Researcher: How can an antibody grip a surface that mixes hydrophobic patches with both positive and negative charges? The target is a DUF6817 domain-containing protein from leotiomyceta, and the binder is an antibody Fv.

Target: MDHQPLTASSTTNSAMSVSATEPPPPGTDQPTTSHPKFAFLEELTGTQRHGNKTFYRHLFNVYTYLKKHGAPDEVCDAGLFHSIYGTESYTFQSERVTRDVVRGFIGDYAEELVYLFCATKDRFTVIVNNTMGLSARQARDLCCIEFANKWDQNKDRRYQRQLIMLAEAVVRLERESQGD

Starting design: VH: QVQLVESGGGVVRPGRSLRLSCAASGFTFSNYNMNWVRQAPGKGLEWVAYILLSGTIKYYRDSVKGRFTISRDDSKNTLYLQMNSLRTEDTAVYYCARAIGPTTGVNITAGGLGVWGLGTTVTVSS VL: DIVMTQSPLSLSVTPGEPASISCRSSQSLLDSDDAEKLDWYLQKPGHSPQLLIYLVSKRASGVPDRFSGSGSGTEYTLKISRVEAEDVGVYYCMQDVSTQSTFGQGTKLEIK

This is the structural model for those sequences.
């Protein structure tokens, strides 16, 4: 219940600014805003590969998809960070990434979504069927993020069935969260 | 330096309870999901339970659901397994295990179980 | 539960010769991201298990390159290109796709 945030522990010359208020530097991918969360992610993920694009580009694409389709800011931010802890199937790790650091950028609710997205075994099945007893809001928001994630990777239509199931789950969970 | 040490095993009669502990050192315990794996005498490995680093999401093998409870206390760097209503088929060496990964930072990467304790023996017999 | 079936269950090998162990799953091990969460472990006599291979083919730190993993879908193989005396023990595959991980029944490797 009362989770104490871990103190961020940066060891990269400790000179790397943890100030979230400074404008991001120019890079290979320009952020849509000056917000420090984009610069932080680009520094960590901008040279790492994710298929035929950088890891940063994938994260940014998920963010912009969610934003374009009217998701709440917390969901968009969770999408932007959705795999920053690594996942069961995508290797990424950095000593600079702690839960407290991420909460500092995106807040507690968005960070909990990121954590669940990264840490849930058999994630698709669990969130579509809500077998772990997540709130309807959490399950819906995770399905939205998973949809955007799969959409960005669906060039060869490999995720078409999953996208349909996620869309159906979002509709169902939206009705449940509203007490229909 | 990274180390997991199990304790709390013993000999008990069917229907009784035991609580296993796993003391962790040499890494940031709160950053790792944790597992219990068991091995009956002369038999193979059998996964028992898994707990996420938040402590709220837990998975169990079907044969122990409702009888076993996995838990963690991050302030004590300790993983627990509460075993109630013990049966003779629960007789095994119990290992705690952790995935490969860094000393600091959150690591949820789908690595294999690279860190194991030495195990603690549970014998359930009448 | 996903059933993992190993073959053979026992293997006797002359030192320096290759060995091959197969593992078959009762259903696909591709997760929602098309990654395959299949590990291989060695338990030497009197010891705790040790990780050899994860994600089908990635060697754990310190594992000699004579060990290799391959496979896809429901069929996976661990190969040892040249068996050495220190390779004696029981080998297990494990799937980590479902919420309930499962091991194969084990393959005992002995030196002839």

Modeller: It has to cover those patches while giving any buried polar group a partner. All structures here are modelled, and every outcome is a prediction from them, not a measurement. Numbering is sequential along each chain. Binder residues are marked heavy or light; the rest are the target's.

Researcher: What does heavy Thr103 to Phe do?

Modeller: Computed binding goes down sharply. The threonine only grazes Glu95, and the variant has no reliable pose. The ring may be hard to accommodate in this loop, CDR-H3.

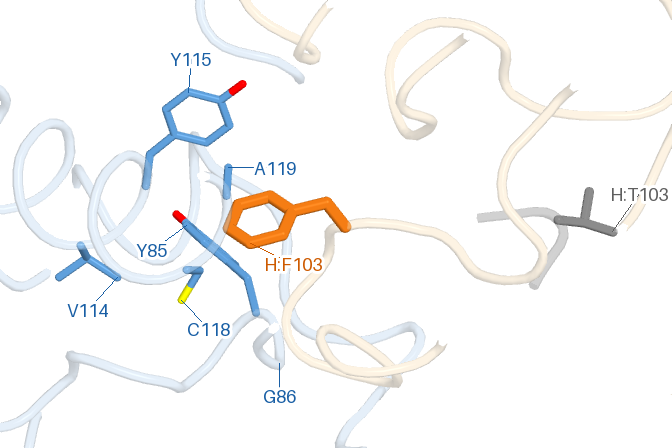
Heavy Thr103 to Phe, overlaid on the earlier pose near Tyr85 and Tyr115, with the old side chain gray, the new one orange and target residues blue. In every panel, a dashed line is a polar contact in that particular model; the text goes by what most predictions agree on, which may be fewer bonds.

Researcher: And heavy Leu53 to Asp?

Modeller: A large predicted loss. This CDR-H2 leucine rests against Arg99 and Tyr115, with a backbone hydrogen bond to the latter. The variant cannot be placed confidently; a short, charged side chain probably cannot replace that packing.

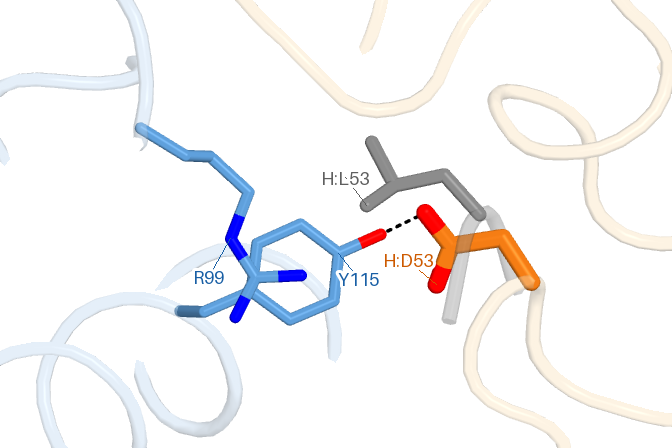
Heavy Leu53 to Asp beside Arg99 and Tyr115.

Researcher: Heavy Leu52 to Ile with heavy Ala110 to Leu?

Modeller: Predicted affinity falls steeply, and no dependable pose emerges. Heavy Leu52 contacts Tyr115 and Ala119, while heavy Ala110 touches Glu88 and hydrogen-bonds to Thr87, backbone to backbone. Altered branching or added bulk could be responsible.

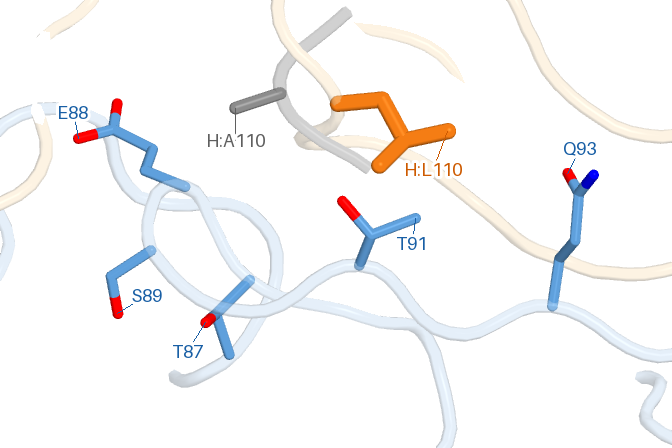
Heavy Ala110 to Leu near Thr87 and Glu88.

Researcher: Light Ser32 to Ile with light Thr99 to Arg?

Modeller: The pair is predicted to destabilize the complex greatly. The serine meets Phe124 and makes backbone hydrogen bonds with Lys150 and Gln162; the threonine skims Lys121, Asp122 and Val126. The new geometry is uncertain, and neither mutation can be singled out.

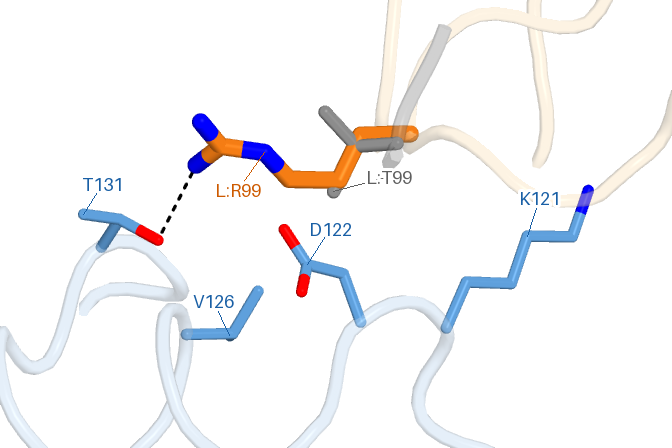
Light Thr99 to Arg near Lys121, Asp122 and Val126.

Researcher: What about heavy Asn33 to Asp, in CDR-H1?

Modeller: Computed binding drops far, leaving no trustworthy pose. The asparagine's faint contacts with Tyr115 and Ala119 do not explain such a cost.

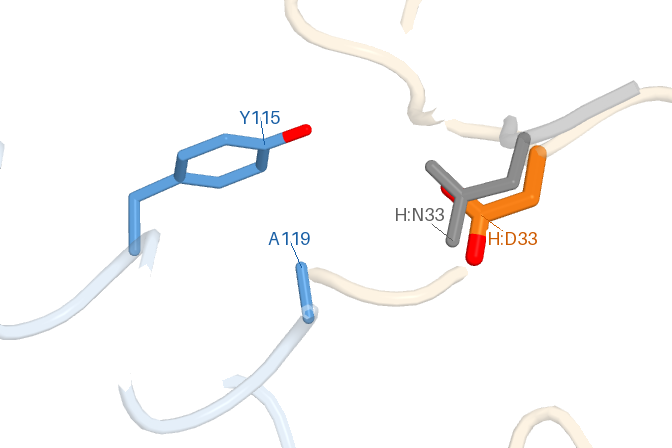
Heavy Asn33 to Asp, overlaid on the earlier pose near Tyr115 and Ala119.

Researcher: Light Asp31 to Ser with light Ala35 to Val?

Modeller: A predicted gain, making this the incumbent, the design that further mutations build on. In CDR-L1, the aspartate has no steady contact, whereas the serine brushes Ser89. Valine keeps alanine's packing against Ser89. Either extra nonpolar surface or less negative charge might help.

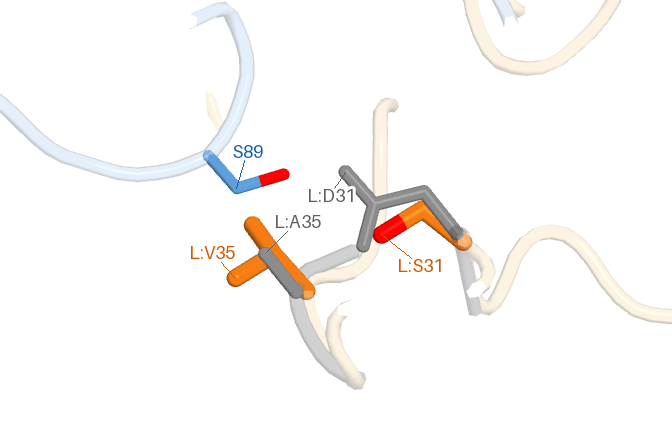
Light Asp31 to Ser and light Ala35 to Val beside Ser89.

Researcher: How does heavy Thr103 to Phe fare on this incumbent?

Modeller: Predicted affinity falls sharply. The threonine has no lasting contact and the variant no credible pose, so contacts offer no explanation.

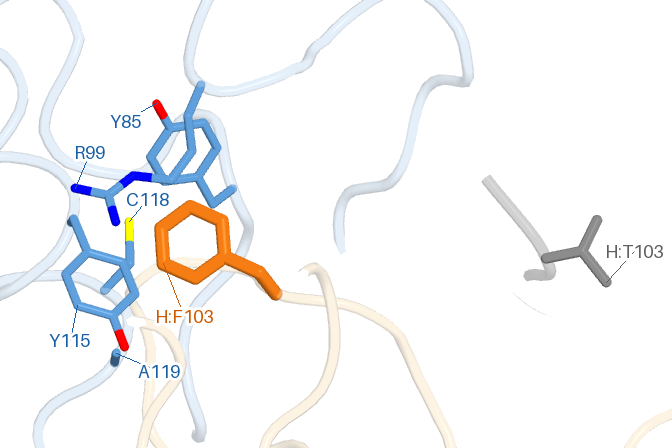
Heavy Thr103 to Phe, overlaid on the earlier pose near Tyr85, Arg99 and Tyr115.

Researcher: Heavy Ile108 to His with light Asp33 to Trp?

Modeller: A large predicted loss, with the pose unresolved. The isoleucine nestles against Tyr85, Cys118 and Ala119 and pairs backbones with Tyr85. The aspartate hydrogen-bonds to Ser89 and forms salt bridges with Arg123 and Lys150. Adding polarity at the first site or removing charge at the second could each be costly.

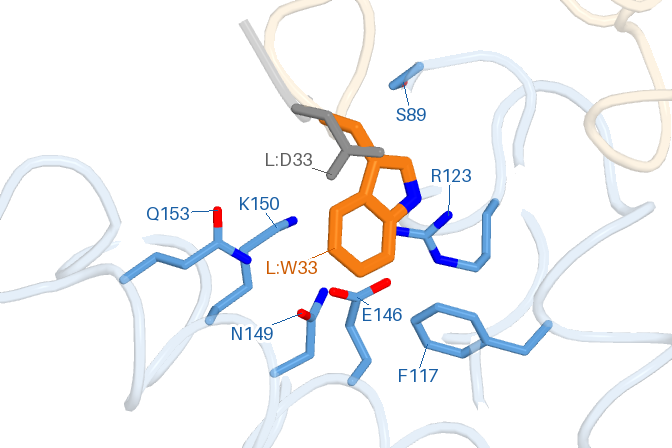
Light Asp33 to Trp, overlaid on the earlier pose near Ser89, Arg123 and Lys150.

Researcher: Heavy Ala110 to Pro?

Modeller: Computed binding goes up, and the proline is kept. Packing against Glu88 persists, though the backbone hydrogen bond with Thr87 disappears. Proline has no amide hydrogen to donate, but its ring may compensate by stiffening CDR-H3 in a suitable shape.

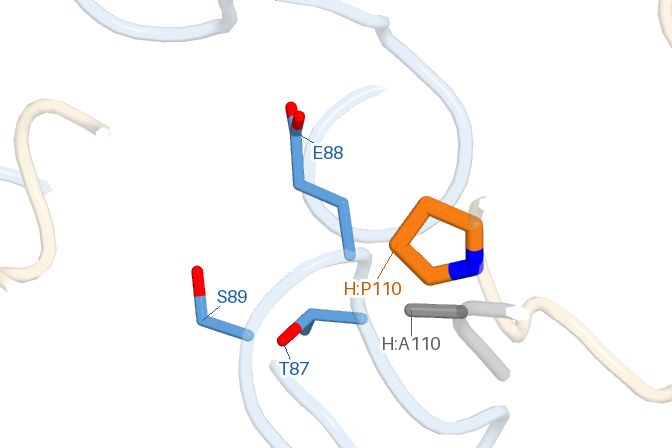
Heavy Ala110 to Pro beside Thr87, Glu88 and Ser89.

Researcher: Light Ser32 to Glu with light Val35 to Leu?

Modeller: Predicted affinity falls a long way. The serine's contacts with Phe124, Lys150 and Gln162 give way to glancing ones with Arg158, Tyr159 and Gln162. Leucine reaches Glu88 as well as Ser89, and heavy-chain contacts rearrange. Together, the larger side chains may unseat CDR-L1.

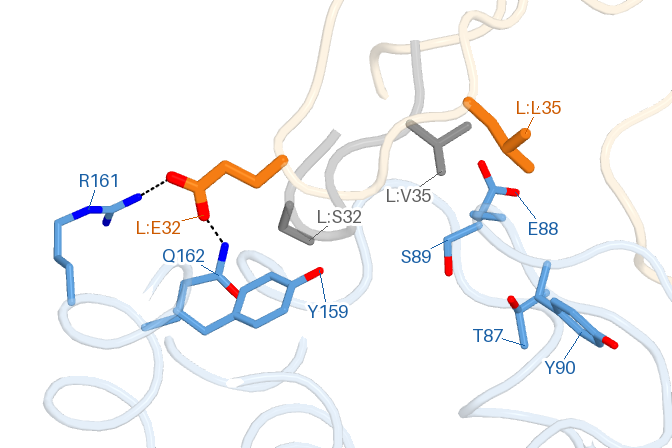
Light Ser32 to Glu and light Val35 to Leu near Glu88, Ser89, Tyr159 and Gln162.

Researcher: And heavy Thr103 to Phe with the proline present?

Modeller: Computed binding goes down heavily. Unlike the threonine, the ring packs against Tyr85, Tyr115, Cys118 and Ala119. But the pose shifts, and hydrogen bonds from heavy Ser54 to Tyr115 and heavy Thr104 to Glu95 vanish. The new packing apparently fails to repay the disruption.

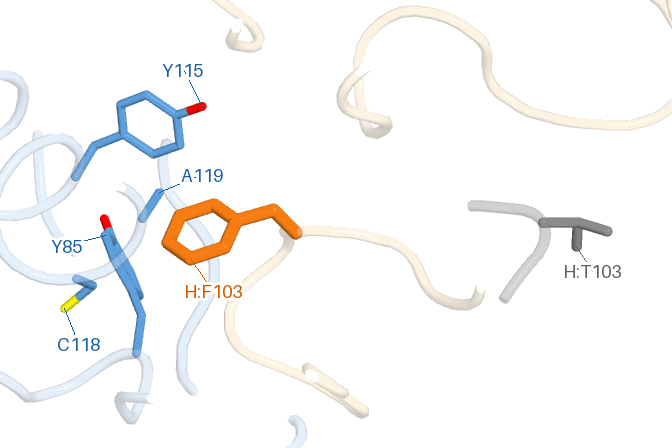
Heavy Thr103 to Phe near Tyr85, Tyr115, Cys118 and Ala119, with the old binder overlaid on the new pose.

Researcher: Heavy Leu52 to Asp?

Modeller: It is predicted to stabilize the complex and joins the incumbent. Leucine's packing against Tyr115 and Ala119 becomes a hydrogen bond to Tyr115. Heavy Ile57 picks up Ala119 and heavy Val106 reaches Arg99, though other contacts lapse, including heavy Leu53's backbone bond. Tyrosine has a hydroxyl as well as a ring, which may explain why a polar partner suits it here.

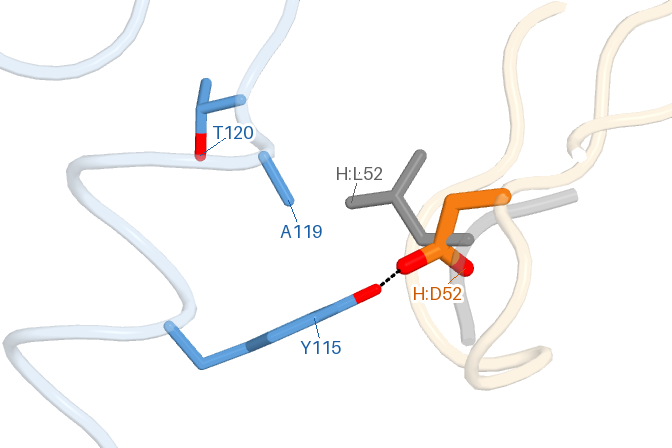
Heavy Leu52 to Asp beside Tyr115, Ala119 and Thr120.

Researcher: What does heavy Thr103 to Phe do alongside that aspartate?

Modeller: Predicted affinity falls. Where threonine has no steady partner, the ring merely grazes Gln93. Heavy Val106 loses Arg99 and heavy Ile108 loses Thr87, suggesting that the bulk disturbs the loop.

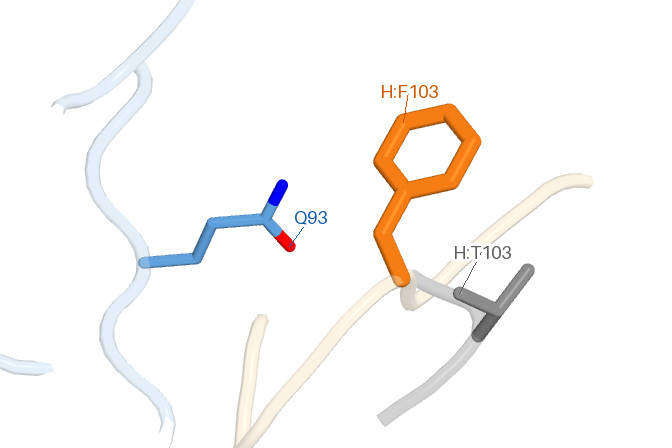
Heavy Thr103 to Phe near Gln93.

Researcher: Heavy Tyr59 to Glu with light Ser32 to Glu?

Modeller: Predicted affinity rises, and both carry forward. Light Glu32 retains Phe124, hydrogen-bonds to Gln162 and gains a salt bridge with Arg161, while losing the backbone bond to Lys150. Heavy Glu59 gives up the tyrosine's contact with Lys121, which heavy Tyr50 now meets. The salt bridge is a plausible cause, but neither mutation is isolated, and the same glutamate fares poorly when paired with light Leu35.

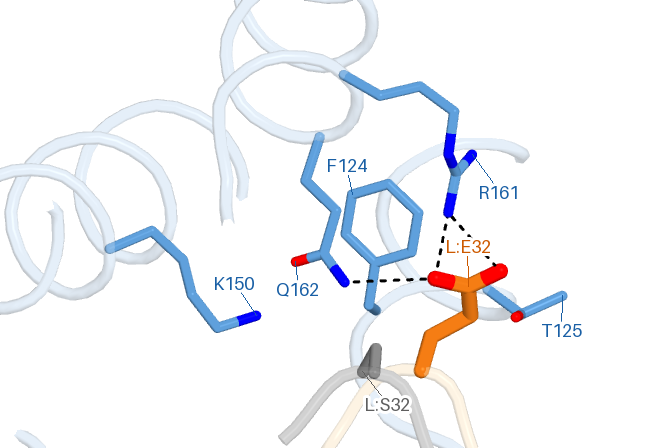
Light Ser32 to Glu near Phe124, Arg161 and Gln162.

Researcher: Light Asp34 to Val?

Modeller: A steep predicted loss. A hydrogen bond to Tyr159 is traded for packing against Glu88, and light Glu32 loses its hold on Phe124 and Gln162. The aspartate probably helps position its neighbour.

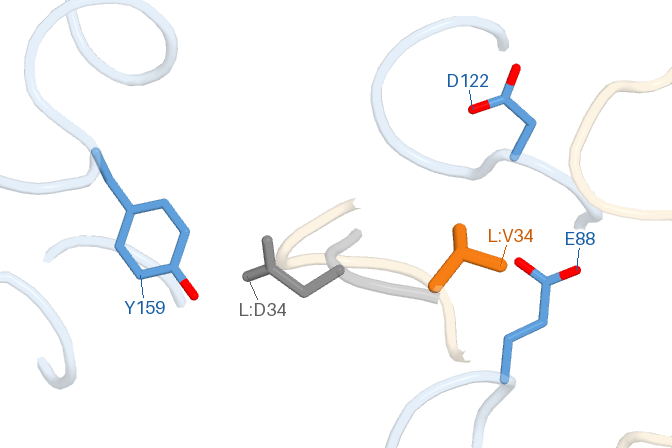
Light Asp34 to Val near Glu88, Asp122 and Tyr159.

Researcher: Light Val35 to Glu with light Lys37 to Arg?

Modeller: That is predicted to destabilize the complex severely. Glutamate keeps valine's contact with Ser89 and adds hydrogen bonds to Thr91, while arginine replaces lysine's salt bridge to Glu88 with packing and bonds to the target's backbone. The pose moves, and heavy Ile108 loses its backbone pairing with Tyr85. The local bonds seem to come at CDR-H3's expense.

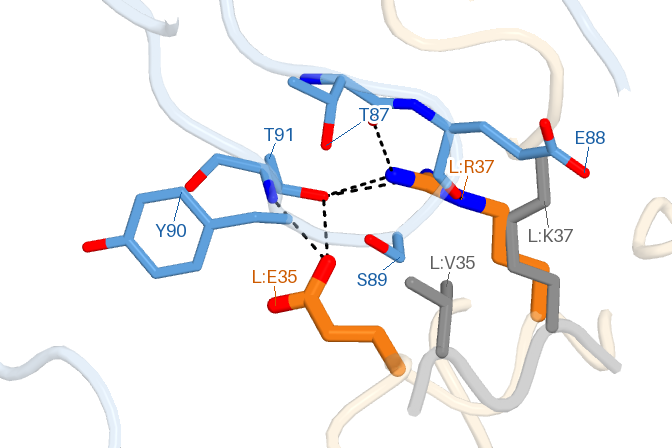
Light Val35 to Glu and light Lys37 to Arg near Glu88, Ser89 and Thr91, with the old binder overlaid on the new pose.

Researcher: Which design ranks highest overall?

Modeller: The incumbent with heavy Asp52, heavy Glu59, heavy Pro110, light Ser31, light Glu32 and light Val35. Its computed binding is far above the start's, and its interface is confidently modelled.

Final design: VH: QVQLVESGGGVVRPGRSLRLSCAASGFTFSNYNMNWVRQAPGKGLEWVAYIDLSGTIKEYRDSVKGRFTISRDDSKNTLYLQMNSLRTEDTAVYYCARAIGPTTGVNITPGGLGVWGLGTTVTVSS VL: DIVMTQSPLSLSVTPGEPASISCRSSQSLLSEDDVEKLDWYLQKPGHSPQLLIYLVSKRASGVPDRFSGSGSGTEYTLKISRVEAEDVGVYYCMQDVSTQSTFGQGTKLEIK

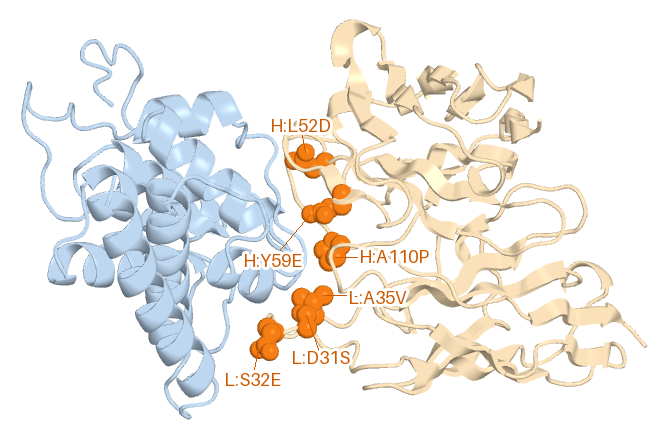
The final complex, with the target pale blue, the binder pale orange and side chains that differ from the start as orange spheres.

Researcher: So what does this target want from a binder?

Modeller: In the heavy chain, the predictions favor aliphatic side chains at 53, 57, 106 and 108, covering the patch around Tyr85, Tyr115 and Ala119. They also favor a hydrogen-bonding aspartate at heavy 52 and proline at heavy 110.

In the light chain, they favor matched charges: acids at 32, 33 and 96 facing Arg161, the Arg123 and Lys150 pair, and Lys121 respectively, with lysine at 37 facing Glu88. Light Asp34 supplies a hydrogen bond to Tyr159, and light Val35 compact packing against Ser89.

They argue against phenylalanine at heavy 103, aspartate at heavy 33 or 53, valine at light 34, and new contacts that displace the existing interface.